Design review of a nanobody against Legionella YhbH

The target is sigma 54 modulation protein YhbH from Legionella londiniensis, or possibly one domain of it: MQIQINPGNQVHGYQYVAKEIEAQLTKKLHRFEGYITRIEVHVEDDHQKTGENDKRCLLEARLKHHQPVVASDTAPSYKEAINGAIDKLKRALDSTIGRLSNNG

The starting nanobody is: DVQLVESGGGLVQAGGSLGLSCAASGTDIALGRVGWYRQAPGKQREMVATSRKSGILNYADSAKGRFTISRDNAKNTVYLQMNSLKPEDTAVYYCNYLKDIAPGVYIGYWGQGTQVTVSS

This is the structural model for those sequences.
Amino acid sequence: MQIQINPGNQVHGYQYVAKEIEAQLTKKLHRFEGYITRIEVHVEDDHQKTGENDKRCLLEARLKHHQPVVASDTAPSYKEAINGAIDKLKRALDSTIGRLSNNG
Amino acid sequence: DVQLVESGGGLVQAGGSLGLSCAASGTDIALGRVGWYRQAPGKQREMVATSRKSGILNYADSAKGRFTISRDNAKNTVYLQMNSLKPEDTAVYYCNYLKDIAPGVYIGYWGQGTQVTVSS
């Protein structure tokens, strides 16, 4: 499972977070490692929202036998947006791989 | 059944312009996010420009002021107008579509790419 972290157009400080993102993805998605060829991470500021939720993370999981599954979340911090997107991706992969039933 | 077909790539001199098109079929791009990404040899694929279904546009710093993403929902087609091209813009350019399947969850579709080569 290869992890690629791409900075967004308006994101600052992503280099500091990159190691932690890679560690969290490896830890939380390890059981899908046989199905995932690559995860692409996109992090950006979402200046179109008012209030506190102006950080956005988008995760694209490229799969061996299925179209890519993409999850995103927004939050007041990059850490929260990333964790939220990981949780959504994990649930989507559970559903997608469970429906395929024999991709293990 | 969703297909994305890019066209308009080619060889162009530095300082020149090139327009890319992406014809979509099997889906309605008005209902999702579209974008252009590129991958140069030996480099990771990177975002160039995106257009949310709300009309919100997003550009990489390297593309701002030179590139314009647009879409024609009636023709189910995505465009990238590239001006003031530099050798650093040489890459395979990919059309991308994200189909909503739940809040914050999508199925991603990609075209096969079109080569853009900018000579100095």
């Amino acid at each position: 499972m290869q992890i690629q972290i791409n900075p967004g157009n308006q994101v600052h400080g992503y280099q500091y977070v990159a190691k932690e993102i890679e560690a969290q993805l490896t830890k939380k998605l390890h059981r899908f490692e046989g199905y995932i060829t690559r995860i692409e991470v996109h992090v950006e500021d979402d200046h179109q929202k008012t209030g506190e939720n102006d950080k956005r993370c988008l995760l694209e999981a490229r799969l061996k036998h299925h179209q890519p599954v993409v999850a995103s979340d927004t939050a007041p911090s990059y850490k929260e947006a990333i964790n939220g997107a990981i949780d959504k991706l994990k649930r989507a992969l559970d559903s997608t791989i469970g429906r395929l039933s024999n991709n293990g | 059944d969703v297909q994305l077909v890019e066209s308009g790539g080619g060889l162009v001199q530095a300082g020149g312009s090139l327009g890319l098109s992406c014809a979509a079929s099997g889906t309605d791009i008005a209902l999702g996010r579209v974008g252009w990404y590129r991958q140069a040899p030996g480099k990771q694929r990177e975002m160039v420009a995106t257009s949310r279904k709300s009309g919100i546009l997003n550009y990489a710093d390297s593309a701002k002021g030179r590139f314009t993403i647009s879409r024609d929902n009636a023709k189910n087609t995505v465009y990238l107008q590239m001006n003031s091209l530099k050798p650093e813009d040489t890459a395979v350019y990919y059309c991308n579509y994200l189909k909503d399947i739940a809040p914050g969850v999508y199925i991603g579709y990609w075209g096969q790419g079109t080569q853009v080569t900018v000579s100095s």

The site is mostly beta sheet. The binder's CDR3 pairs backbone to backbone with target P68, V70 and S72, beside a helix carrying K88 and A92. CDR1 and CDR2 lie near target E44, D46 and R56, and the framework reaches target E40 and E60. Numbering is sequential along each chain rather than by an antibody scheme.

All structures and binding outcomes here are computed, and none is measured. Each variant makes a single replacement in the binder and is compared with the baseline, the best design up to that point.

The first variant is Y to I at position 106, in CDR3, where tyrosine rests on target V70 and forms a backbone hydrogen bond with it. Its predicted binding is judged far worse, and no reliable complex emerges. Isoleucine is hydrophobic and suits strands, but it may not cover V70 as a flat ring does.

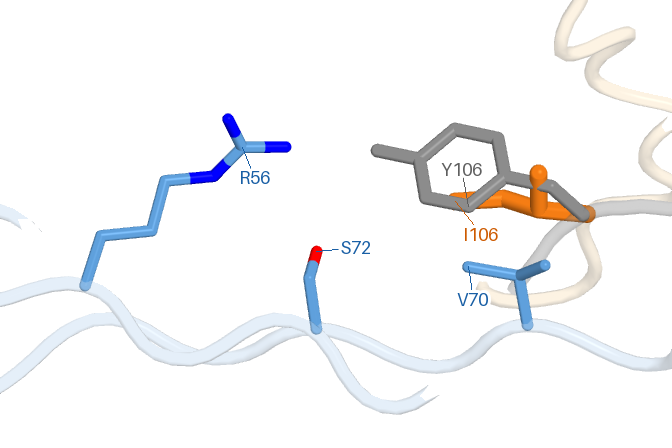
Y to I at position 106, overlaid on the baseline pose by target R56, V70 and S72, with the old side chain gray, the new one orange and the target blue. Here and below, any dashes link polar atoms that lie close in one sampled model; a bond that most other predictions lack is treated as absent in the text.

G to R at position 104 replaces a CDR3 glycine whose backbone pairs with target S72. The prediction is a large loss in affinity, with the binder's placement uncertain. A long, positive side chain here would sit near target K88 and R91, so repulsion or crowding is plausible.

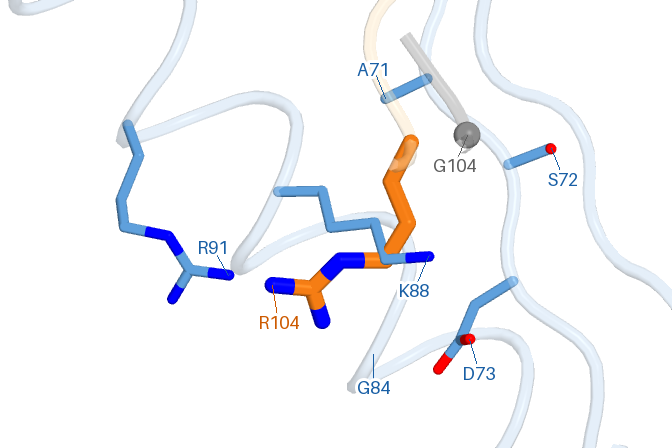
G to R at position 104, overlaid on the baseline pose by target S72, D73, K88 and R91.

Y to I at position 109 changes the CDR3 residue lying against target Q67. According to the structural model, this decreases binding and leaves the pose in doubt. A purely nonpolar side chain may be a poor partner for the glutamine's amide.

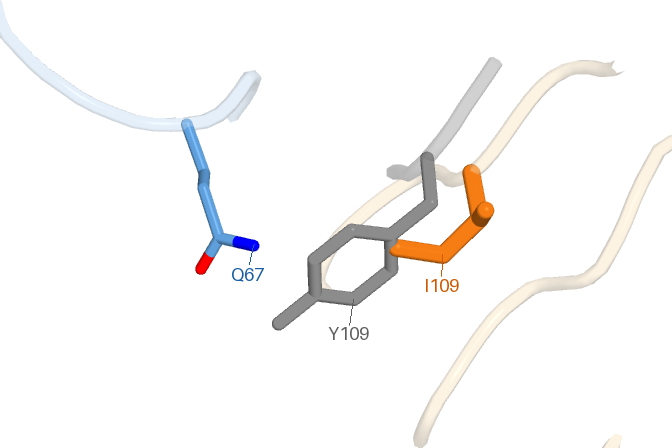
Y to I at position 109, with target Q67.

G to V at position 108 adds a side chain where the CDR3 backbone hydrogen bonds to target P68. Computed binding is far worse, and the model finds no dependable arrangement. Valine's branched side chain may crowd the closely paired chains.

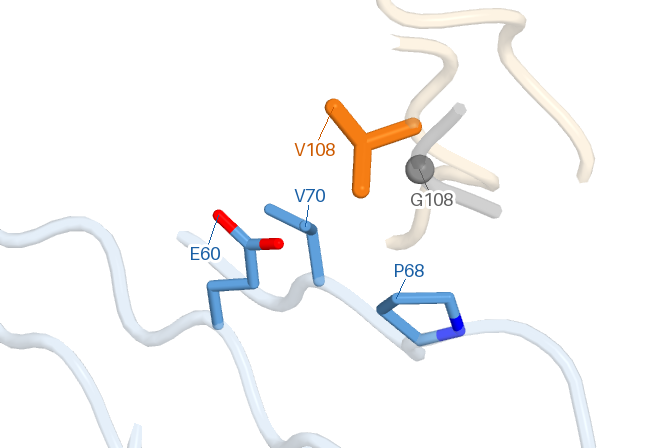
G to V at position 108, with target E60, P68 and V70.

G to A at position 108 alters the same glycine, the backbone partner of target P68. The result is a predicted gain in affinity. Alanine keeps the hydrogen bond and adds packing against P68, which suggests room for a methyl group but little more. It may also make the loop less flexible. A108 joins the baseline.

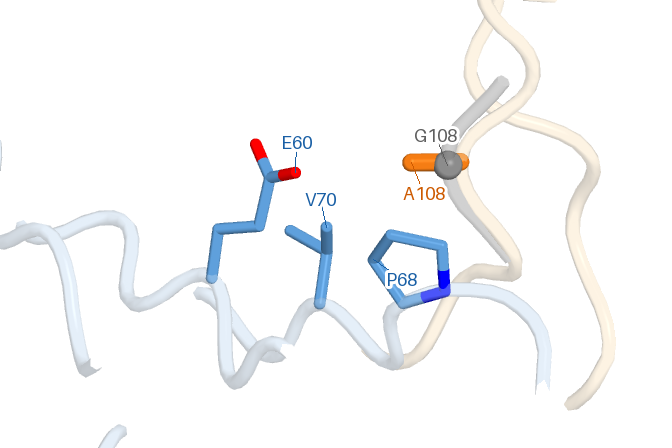
G to A at position 108, with target E60, P68 and V70.

Y to V at position 106 removes a tyrosine that, in this baseline, hydrogen bonds to target S72 as well as pairing with and covering V70. The model predicts a sharp decrease in binding and cannot settle on a pose. Like isoleucine, valine probably lacks the ring's reach and breadth.

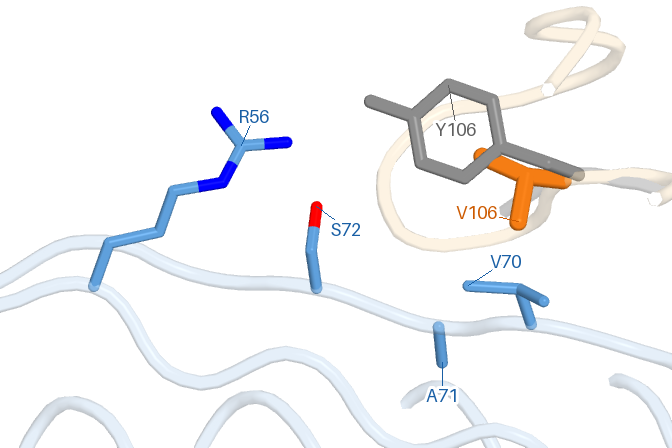
Y to V at position 106, overlaid on the baseline pose by target R56, V70, A71 and S72.

V to Y at position 105 changes a CDR3 residue in light contact with target V69, V70, A71, K88 and A92. Binding is predicted to be far worse, with no trustworthy complex. The valine sits between the target's strand and helix, where light contact need not mean space for a ring.

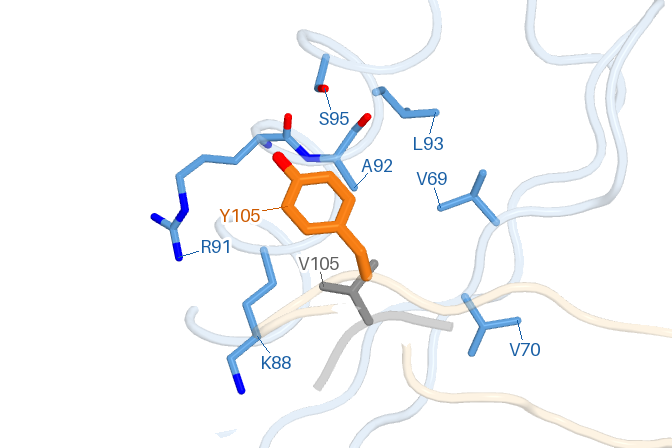
V to Y at position 105, overlaid on the baseline pose by target V69, V70, K88 and A92.

Y to E at position 106 puts an acid in place of the tyrosine contacting target V70 and S72. A large loss in affinity is computed, and the docking becomes uncertain. Although target R56 is nearby, any attraction to it apparently fails to make up for losing the ring over nonpolar V70.

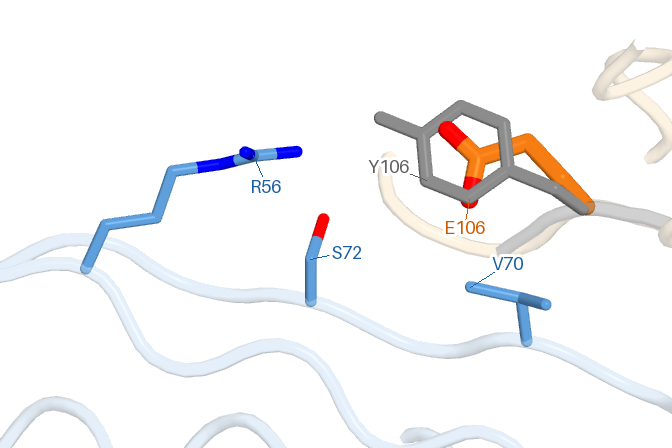
Y to E at position 106, with target R56, V70 and S72.

P to V at position 103 replaces a CDR3 proline that only grazes target K88. In the model, binding is essentially unaffected. Valine grazes K88 too, so this side chain seems to contribute little. The baseline keeps proline.

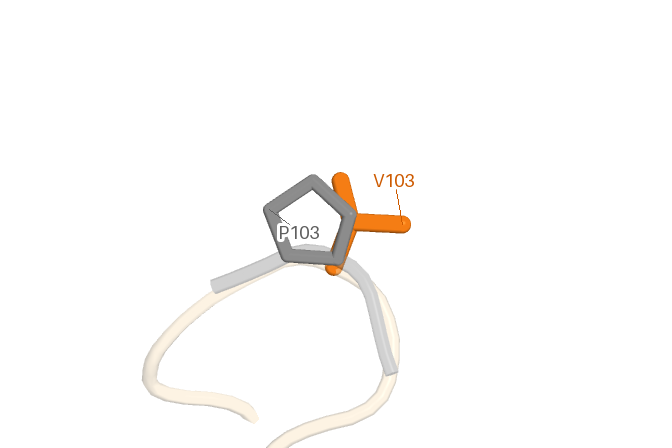
P to V at position 103, with no target residue close enough to be drawn.

Y to T at position 109 shortens the side chain resting on target Q67. Its predicted binding is judged about equivalent. Threonine hydrogen bonds to Q67, perhaps making up for the lost packing in a way isoleucine, tried on the earlier baseline, cannot. Y109 stays.

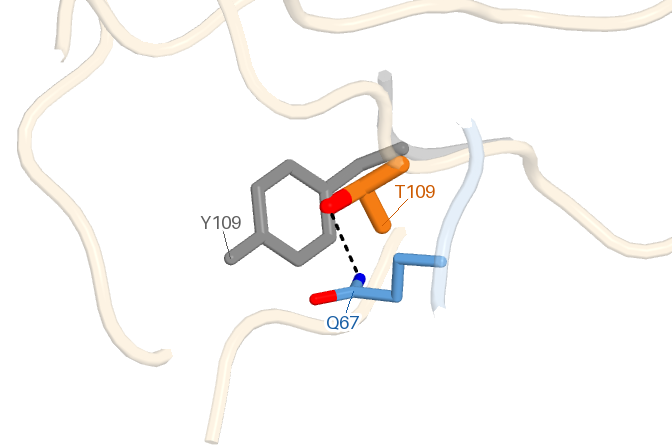
Y to T at position 109, with target Q67.

A to F at position 108 enlarges the residue that pairs with and nestles against target P68. The prediction is a steep loss in affinity, without a credible pose. Together with valine, this points to a space too tight for much beyond alanine.

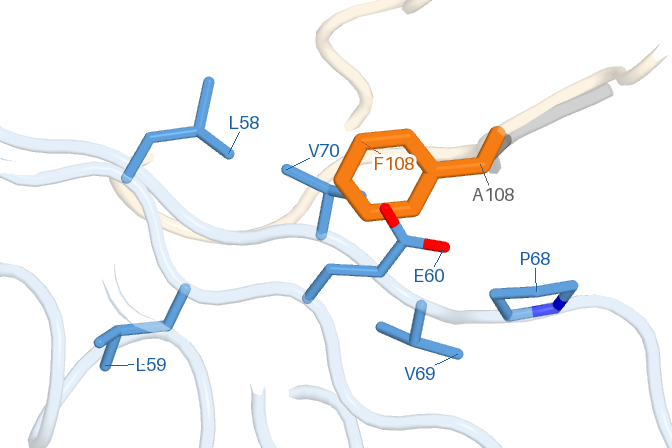
A to F at position 108, overlaid on the baseline pose by target L58, E60, P68 and V70.

L to I at position 98 swaps a CDR3 leucine lying against target V70 for its isomer. Modelled binding decreases greatly, and the complex is no longer well defined. Moving the branch closer to the backbone might disturb the packing or the loop, but the contacts do not explain so large an effect.

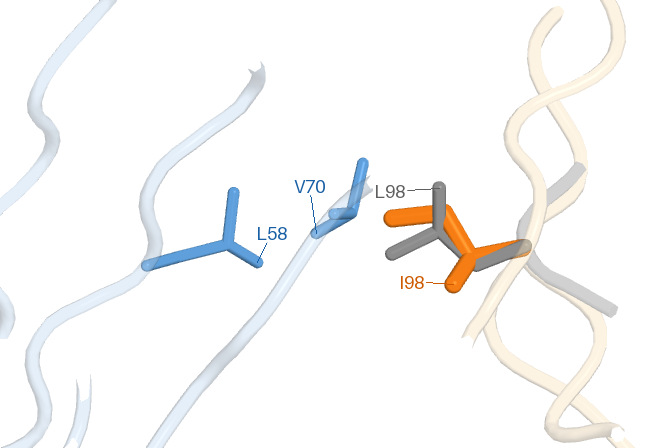
L to I at position 98, overlaid on the baseline pose by target L58 and V70.

G to D at position 104 places an acid on the residue whose backbone pairs with target S72. Computed binding is judged better. Aspartate keeps that pairing, adds another hydrogen bond to S72, packs against S72 and K88, and forms a salt bridge with K88. These gains seem to outweigh the nearby negative charge of target D73, and the contrast with arginine suggests a preference for a short, acidic side chain. D104 is carried forward with A108.

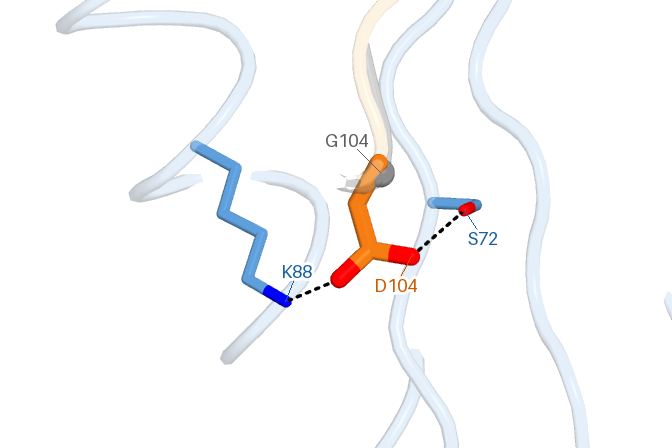
G to D at position 104, with target S72 and K88.

Y to R at position 106 replaces a tyrosine that now hydrogen bonds to target R56 while keeping its contacts with V70. A large loss in affinity is predicted, with no reliable placement. Arginine gives up the aromatic ring and probably adds repulsion from R56.

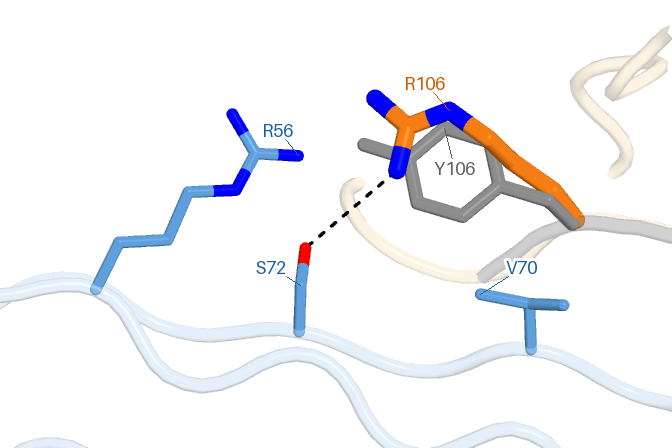
Y to R at position 106, with target R56, V70 and S72.

Y to F at position 106 removes only the hydroxyl from the residue contacting target R56 and V70. The structural model shows binding about unchanged. The hydrogen bond to R56 goes, while the backbone pairing and packing with V70 remain, so the ring appears to matter more than the hydroxyl. The baseline retains tyrosine.

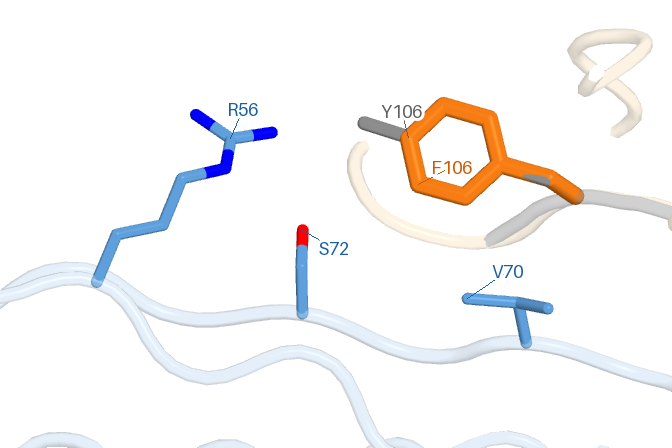
Y to F at position 106, with target R56, V70 and S72.

Y to L at position 106 puts an aliphatic side chain in place of the tyrosine that covers target V70 and bonds to R56. Predicted binding is far worse, and the pose is unresolved. Leucine branches farther from the backbone than isoleucine or valine and still fares badly, so the missing aromatic ring is the likeliest common cause.

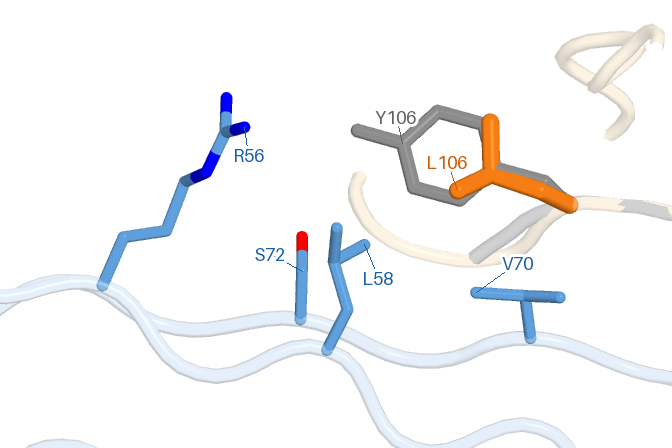
Y to L at position 106, with target R56, L58, V70 and S72.

R to E at position 33 reverses the charge of a CDR1 residue that forms a salt bridge with target E44 but also sits near the positive target R56. The model gives a gain in affinity. Glutamate forms a salt bridge with R56, and binder R52 now packs against R56 as well. Turning repulsion into attraction probably outweighs losing the bridge to E44. E33 enters the baseline.

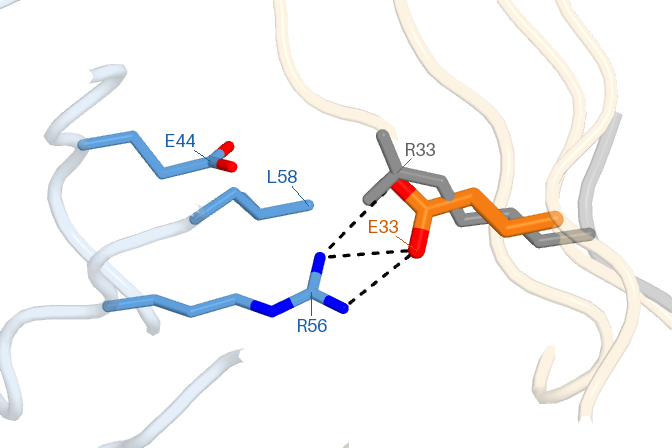
R to E at position 33, with target E44, R56 and L58.

The best design carries E33, D104 and A108. It has a confidently modelled interface and is predicted to bind far better than the starting nanobody. Its sequence is: DVQLVESGGGLVQAGGSLGLSCAASGTDIALGEVGWYRQAPGKQREMVATSRKSGILNYADSAKGRFTISRDNAKNTVYLQMNSLKPEDTAVYYCNYLKDIAPDVYIAYWGQGTQVTVSS

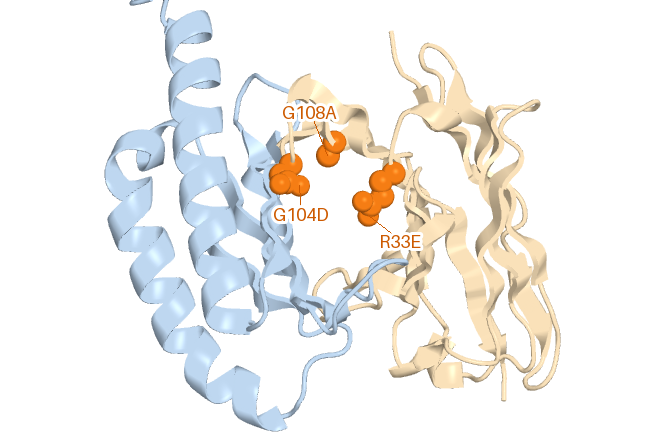
The whole final complex, with the target pale blue, the binder pale orange and the side chains that differ from the start as orange spheres.

The predictions favor a CDR3 whose positions 104, 106 and 108 pair through the backbone with target S72, V70 and P68. Position 104 does best with aspartate, facing target K88, and poorly with arginine. Position 106 needs an aromatic ring over V70, either tyrosine or phenylalanine, and every aliphatic or charged replacement tried there fares far worse. Position 108 favors alanine over glycine, with valine and phenylalanine to be avoided. The models also favor keeping binder L98 over isoleucine and V105 over tyrosine. Position 103 accepts proline or valine, and position 109 accepts tyrosine or threonine beside target Q67, though not isoleucine.

Outside CDR3, the predictions favor glutamate at binder position 33, opposite target R56. Binder R45, R52, N58 and W110 make polar contacts with target E40, D46, E44 and E60 respectively, but no variant tests them. Overall, the models favor short or well-fitted side chains along the paired strand and acids facing target R56 and K88, provided the ring on V70 stays in place.